Minibinder design against a cyanobacterial DUF4327 protein

The target is a DUF4327 domain-containing protein from Cyanobacteriota, and its sequence here may be a single domain: MAKTTTAAPLALHPMAKFQRQVTSLVESDVIKPTDKLWKIAFLFRDSWEHWKQELEEFEFSMQDPISDLLAVESWEEEL

Its binding site spans helices and loops, with aromatic side chains bordered by charged and polar ones. The starting design is a 78-residue helical minibinder: MKKRKKKKNKSEKELKIEAIVDIVQIAIRFLRNLGPGKRRKLVIQFTGLLKSAENEDDEEIIEVIDAAIRALEAIARS

Structure prediction before any mutation:
């Protein structure tokens, strides 16, 4: 019943949208969860500089696996 | 947001990877604004330049260059 529609709470948070886009790419086998985050750069054409800065603000390294990004449950703590 | 610590000290390898990615992204934006013939010609030249600049025995640097070449080839096919 409570499918929770977890997508509803912070549809406006850009990192949640980015995370969903990356999740979709993993589910489509375009990238693997074990790939490093820098591999996403070529999939986010004109926006990579923005997403790189956001990832670094959240303490990600470009050498961290994509699974680390996918493991984040909430982006709403301070933002 | 978790501010456990600031990651200011990137390794030399991480800096090289980021530089390669940034430069290729700029090139991709430039190529998208060209007609198909010029785009394909320049992709061949950029690919050659990337291969000739590959002086690293580091497997990850090679992987970044290969990914960049694949991205450039995808632009040429569009």
């Amino acid at each position: 019943m409570a499918k929770t529609t977890t997508a509803a709470p912070l549809a406006l948070h850009p990192m949640a949208k980015f995370q969903r886009q990356v999740t979709s790419l993993v589910e489509s086998d375009v990238i693997k969860p074990t790939d490093k985050l820098w591999k996403i750069a070529f999939l986010f054409r004109d926006s990579w500089e923005h997403w790189k800065q956001e990832l670094e603000e959240f303490e990600f390294s470009m050498q961290d696996p994509i699974s680390d990004l996918l493991a984040v449950e909430s982006w709403e703590e301070e933002l | 947001m978790k501010k456990r610590k600031k990651k200011k000290n990137k390794s030399e390898k991480e800096l090289k990877i980021e530089a390669i990615v940034d430069i290729v992204q700029i090139a991709i934006r430039f190529l998208r604004n060209l007609g198909p013939g010029k785009r394909r010609k320049l992709v061949i030249q950029f690919t050659g330049l990337l291969k000739s600049a590959e002086n690293e025995d580091d497997e990850e640097i090679i992987e970044v260059i290969d990914a960049a070449i694949r991205a450039l080839e995808a632009i040429a096919r569009s």

All structures and binding outcomes here are computed rather than measured. At the start, binder residues Ile17, Val21 and Val24 of helix 1 and Val64, Ala67, Ala68 and Ala71 of helix 3 cover the target's Trp38 and Phe42. Binder Glu18 and Asp22 form salt bridges with target Lys52. Each mutant is made from and compared with the template, the best design so far, which changes only when a mutant improves on it.

The mutant with tyrosine in place of Ile17 and glutamine in place of Glu18 should bind far less tightly than the template. In helix 1, Ile17 rests on target Trp38, while Glu18 contacts target Met62 and pairs with Lys52. The mutant has no reliable modelled pose, so crowding by the ring and loss of the salt bridge are only possible causes.

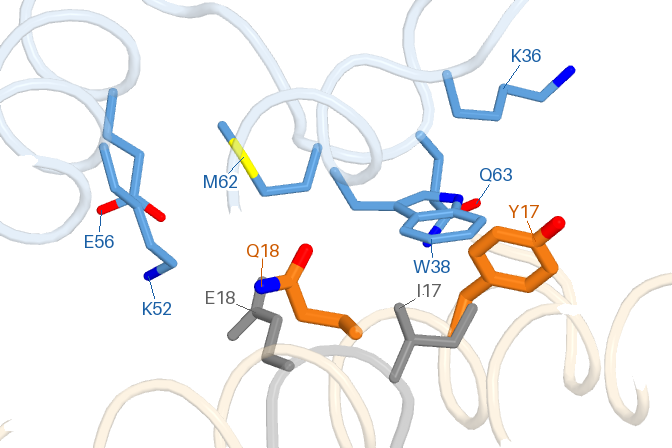
Tyrosine in place of Ile17 and glutamine in place of Glu18, with old side chains gray, new ones orange and target residues, including Trp38 and Lys52, blue. Dashes in these pictures mark polar contacts in a single prediction; some don't hold up in repeat predictions, and the text doesn't count them.

With serine in place of Lys13, phenylalanine in place of Val21 and tryptophan in place of Arg29, the modelled mutant looks like a worse binder than the template. Of these helix 1 residues, only Val21 makes a substantial contact, with target Phe42. A ring may be too large there, but the new complex is too uncertain to tell.

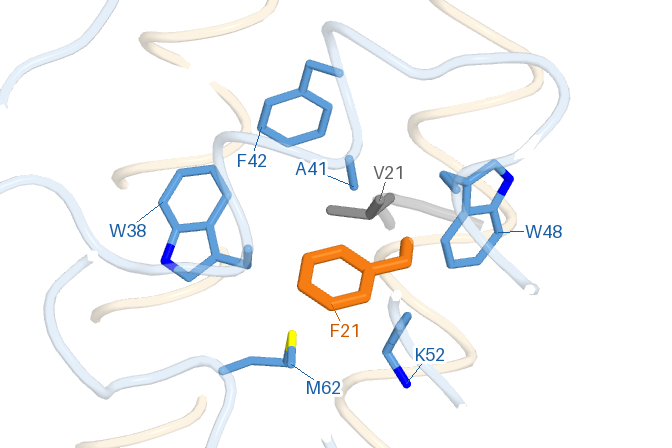
Phenylalanine in place of Val21, with target Trp38, Phe42 and Trp48.

With tyrosine in place of Gln25, glutamine in place of Arg32 and tryptophan in place of Glu60, the complex is predicted to form far less readily. Binder Gln25 hydrogen-bonds to the backbone of target Ala41, Arg32 pairs with target Asp46, and Glu60 in helix 3 pairs with target Lys36 and hydrogen-bonds to Trp38. No dependable pose emerges, perhaps because several polar links are disturbed together.

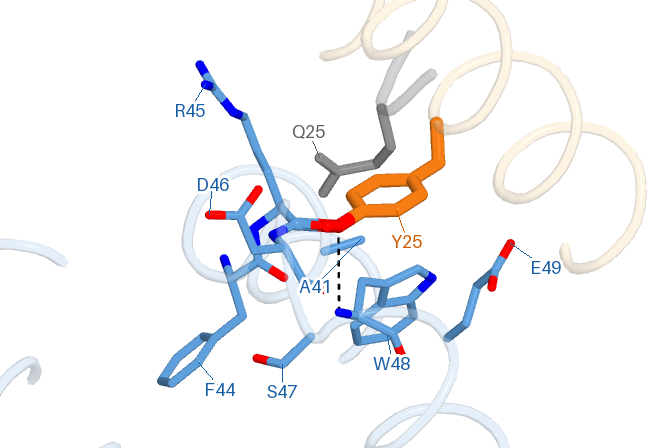
Tyrosine in place of Gln25, with target Ala41, Arg45 and Trp48.

Given arginine in place of both Lys10 and Glu14, and lysine in place of Arg32, the binder is expected to bind much more loosely. Its loop residue Lys10 pairs with target Glu56, and Glu14 in helix 1 hydrogen-bonds to target Ser61. The new contacts are uncertain. Two replacements preserve charge, which makes the reversal at position 14 a suspect, though an unproven one.

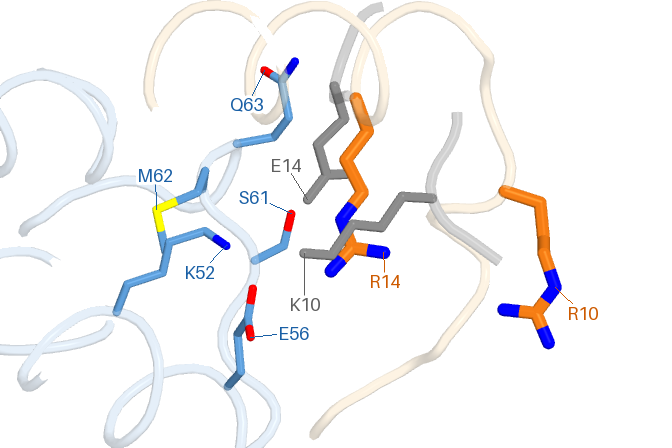
Arginine in place of Lys10 and Glu14, with target Lys52, Glu56 and Ser61.

The mutant with methionine in place of Arg29, alanine in place of Arg32 and phenylalanine in place of Val64 should bind far less tightly than the template. It cannot be placed reliably on the target. Alanine cannot keep the salt bridge to target Asp46, and phenylalanine may overfill the space where Val64 meets target Trp38.

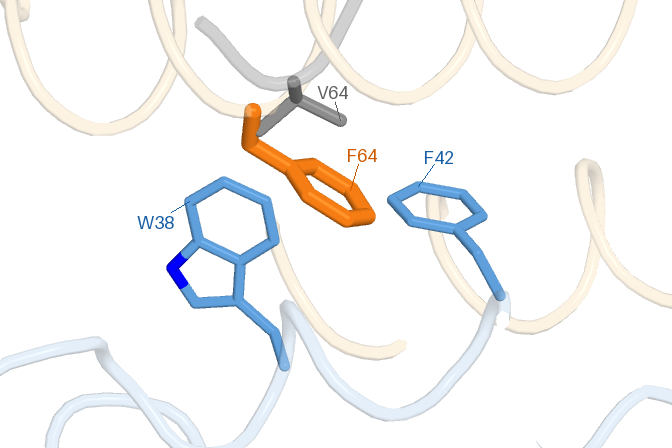
Phenylalanine in place of Val64, with target Trp38 and Phe42.

With leucine in place of Arg32 and glutamate in place of Val64, the modelled mutant looks like a much worse binder. Its pose is unresolved. The charge that pairs position 32 with target Asp46 is again gone, and burying a carboxylate against target Trp38 would probably be costly.

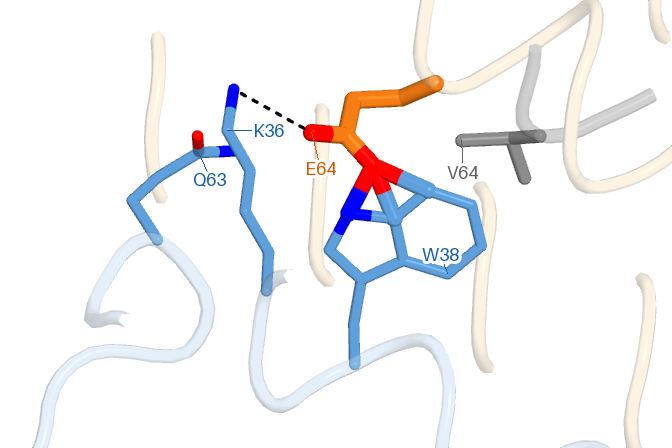
Glutamate in place of Val64, with target Lys36, Trp38 and Gln63.

With serine in place of Lys2, phenylalanine in place of Glu60 and aspartate in place of Glu63, the complex is predicted to form far less readily. The binder's loop residue Lys2 has no lasting contact, but Glu63 in helix 3 lies against target Trp38 and pairs with Lys39. No clear pose results. Phenylalanine cannot make the polar bonds of Glu60, and the shorter aspartate may fall short of its partner.

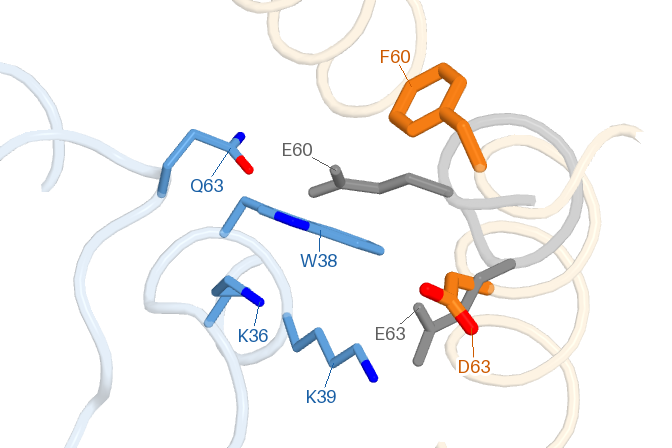
Phenylalanine in place of Glu60 and aspartate in place of Glu63, with target Lys36, Trp38 and Lys39.

Given threonine in place of Lys13, tyrosine in place of Ala67 and serine in place of Ala68, the binder is expected to bind more tightly. Like the alanines before them, Tyr67 meets target Trp38 and Phe42, and Ser68 meets Phe42. Thr13 only grazes target Gln63, which also gains packing from binder Ile17 and a hydrogen bond from Glu60, while some packing against target Lys36 and Lys39 is lost. The tyrosine plausibly covers the aromatic pair more fully, though its share is not isolated. All three replacements enter the template.

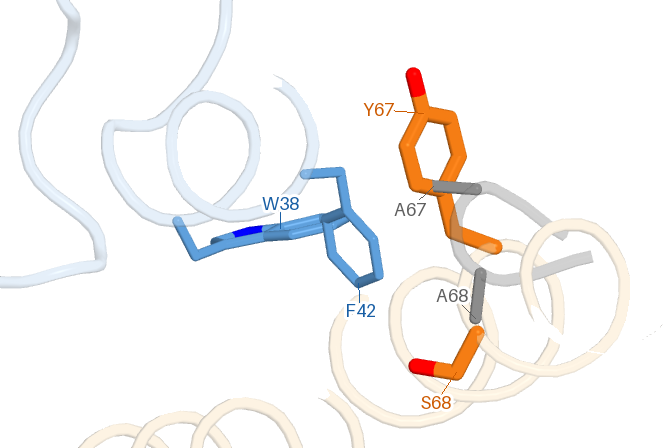
Tyrosine in place of Ala67 and serine in place of Ala68, with target Trp38 and Phe42.

The mutant with tyrosine in place of both Ile17 and Ala71, and aspartate in place of Glu60, should bind far less tightly than the template. Its contacts cannot be assigned with confidence. The rings may crowd target Trp38 and Phe42, where the smaller residues fit, and aspartate may not reach the glutamate's hydrogen-bond partners, target Trp38 and Gln63.

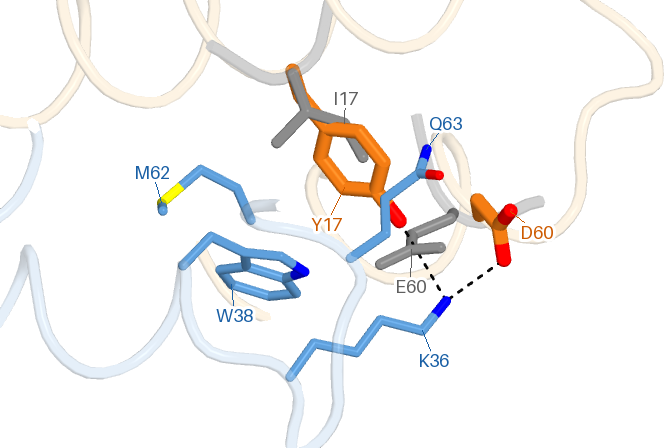
Tyrosine in place of Ile17 and aspartate in place of Glu60, with target Trp38 and Gln63.

With aspartate in place of Glu60, arginine in place of Ser68 and leucine in place of Ala71, all in helix 3, the modelled mutant looks like a much worse binder. Ser68 and Ala71 both sit against target Phe42. With no trustworthy pose, added bulk there and the shortened acid at position 60 both remain possible explanations.

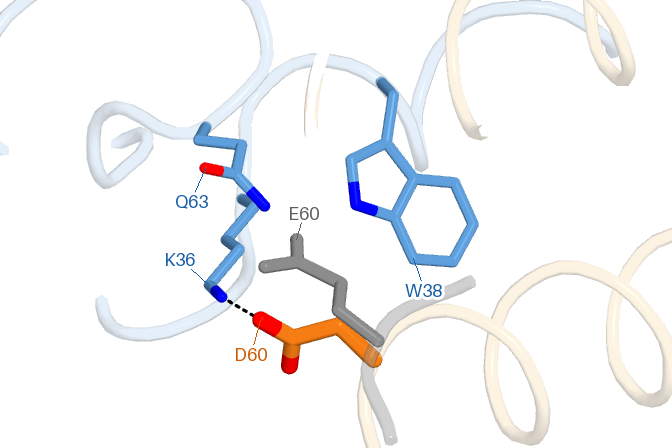
Aspartate in place of Glu60, with target Lys36, Trp38 and Gln63.

With leucine in place of Ile28 and asparagine in place of Ala71, the complex is predicted to form far more readily. Ile28 in helix 1 has no consistent contact, whereas leucine, branching farther from the backbone, reaches target Phe42 and Arg45. Asn71 keeps the contact with Phe42 and adds a hydrogen bond to Arg45, whose backbone also bonds to binder Arg29. Engaging this target arginine from both helices probably explains the gain. Both replacements are carried forward.

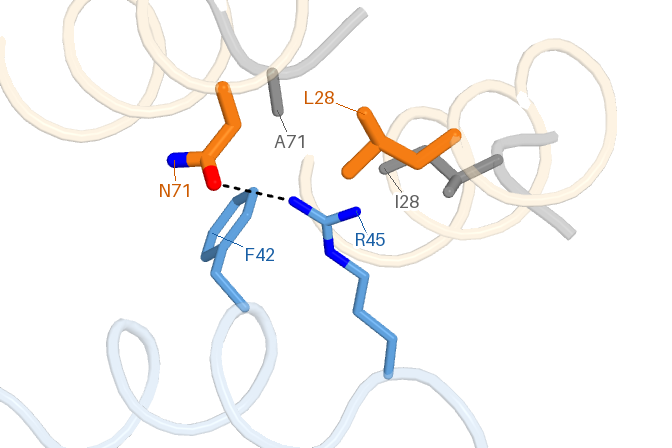
Leucine in place of Ile28 and asparagine in place of Ala71, with target Phe42 and Arg45.

Given tyrosine in place of Lys10 and alanine in place of Val24, the binder is expected to bind more loosely. Tyr10 gives up the salt bridge to target Glu56 and finds no stable partner. Ala24 still meets target Phe42, presumably with less nonpolar surface than valine. Hydrogen bonds from binder Ser11 to target Gln63 and from binder Arg29 to the target's Arg45 backbone also disappear.

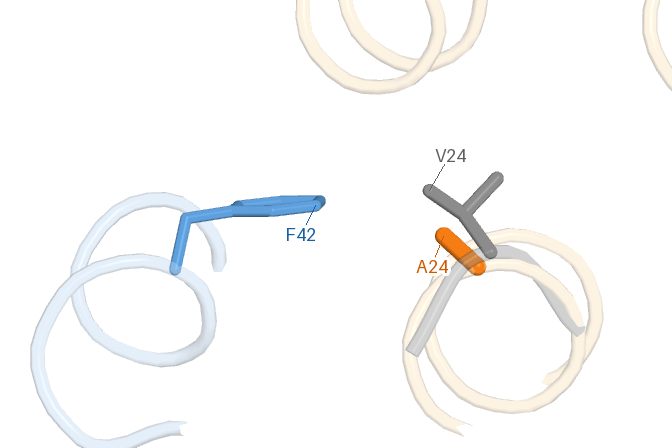
Alanine in place of Val24, with target Phe42.

The mutant with tyrosine in place of Ile17, tryptophan in place of Val64 and valine in place of Tyr67 should bind far less tightly than the template. All three template residues touch target Trp38, and no convincing pose survives their replacement. Enlarging two and shrinking the third probably spoils the fit around that ring.

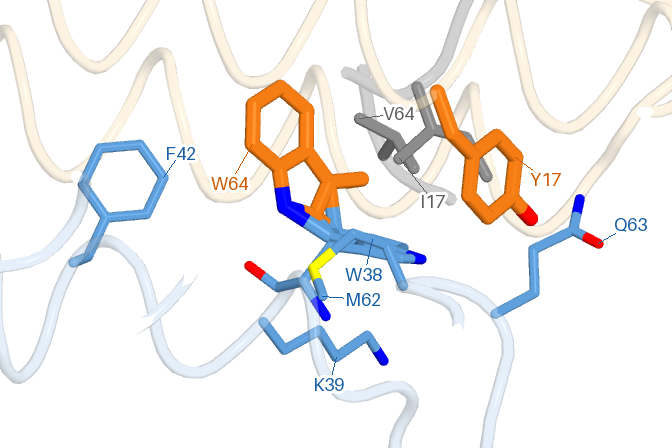
Tyrosine in place of Ile17 and tryptophan in place of Val64, with target Trp38, Phe42 and Gln63.

With arginine in place of Lys7, leucine in place of Gln25 and alanine in place of Ile44, the modelled mutant looks like a better binder. Leu25 loses the glutamine's hydrogen bond to target Ala41, but extends its packing from Ala41 and Arg45 to Phe42 and Trp48. Binder Val21 regains contact with Phe42, while Arg29 loses its bond to the target's Arg45 backbone. Binder positions 7, in the loop, and 44, in helix 2, have no persistent contact before or after, so leucine filling a largely nonpolar patch is the likeliest cause, though it is not tested alone. All three join the template.

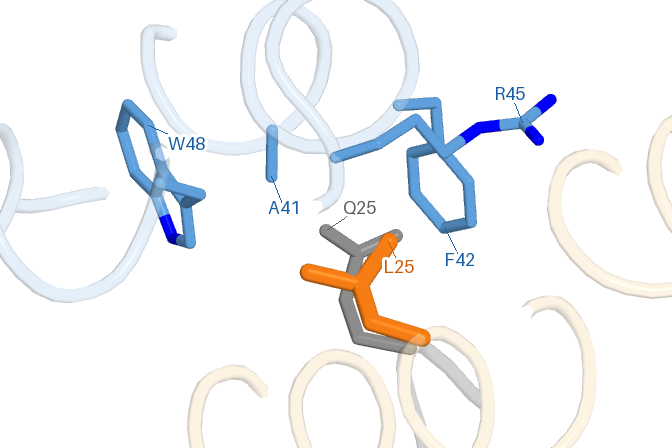
Leucine in place of Gln25, with target Ala41, Phe42, Arg45 and Trp48.

With asparagine in place of Met1, tyrosine in place of Glu63 and leucine in place of Tyr67, the complex is predicted to form less readily. At the binder's tip, Met1 rests on target Glu78, whereas asparagine only brushes the nearby stretch. Tyr63 lies against target Trp38 and Lys39 but lacks the salt bridge, and Leu67 keeps target Phe42 while losing Trp38 and Lys39. Binder Glu14 also shifts toward target Gln63, which binder Ile17 leaves. The lost charge pair and reduced ring coverage may both matter.

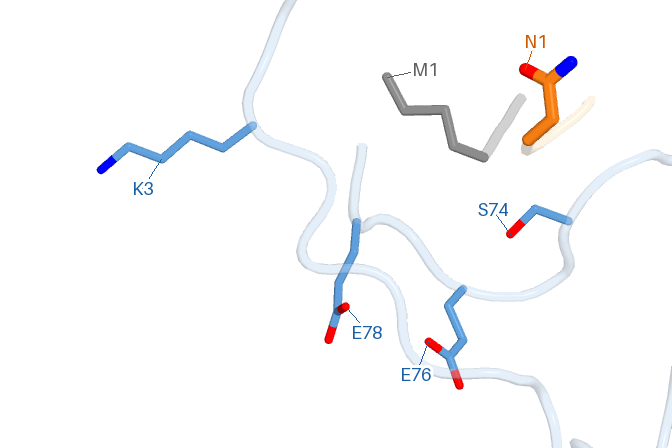
Asparagine in place of Met1, with target Ser74, Glu76 and Glu78.

Given leucine in place of Glu18, arginine in place of Glu60 and histidine in place of Tyr67, the binder is expected to bind much more loosely. Its placement is uncertain. Leucine cannot pair with target Lys52, arginine may disrupt the hydrogen bonds to target Trp38 and Gln63, and histidine offers Trp38 and Phe42 a smaller ring.

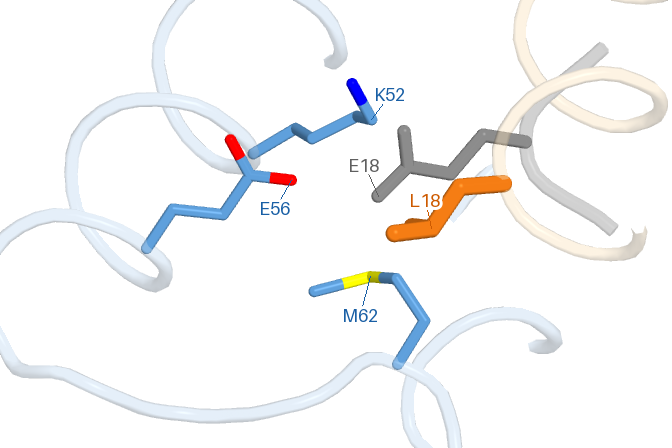
Leucine in place of Glu18, with target Lys52, Glu56 and Met62.

The best design overall carries the new residues Arg7, Thr13, Leu25, Leu28, Ala44, Tyr67, Ser68 and Asn71. It has a confidently modelled interface and is predicted to bind far better than the start: MKKRKKRKNKSETELKIEAIVDIVLIALRFLRNLGPGKRRKLVAQFTGLLKSAENEDDEEIIEVIDYSIRNLEAIARS

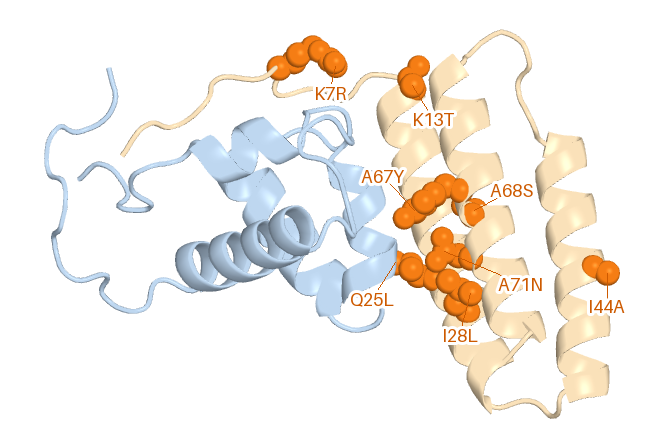
The whole final complex, with the target pale blue, the binder pale orange and side chains that differ from the start as orange spheres.

The predictions favor a binder that fits closely around target Trp38 and Phe42. Helix 1 supplies medium aliphatic side chains at positions 17, 21, 24, 25 and 28, with the leucines at 25 and 28 reaching target Arg45. Helix 3 supplies valine at 64, a large aromatic at 67, a small residue at 68 and a compact hydrogen-bond acceptor at 71, also for Arg45.

Around this core they favor matched polar partners: binder Glu18 and Asp22 for target Lys52, Glu63 for target Lys39, Glu14 for target Ser61, and a full-length glutamate at 60 for target Trp38 and Gln63. Basic binder residues meet the target's acids, with Arg29 and Arg32 at Asp46, Lys10 at Glu56, and Arg4 and Lys6 at Asp64.

They disfavor aromatic rings at binder positions 17, 21 and 64, a charge at 64, and replacement of the interface glutamates or Arg32. Each of these changes is tested only alongside others, so these cautions are inferences from the combinations.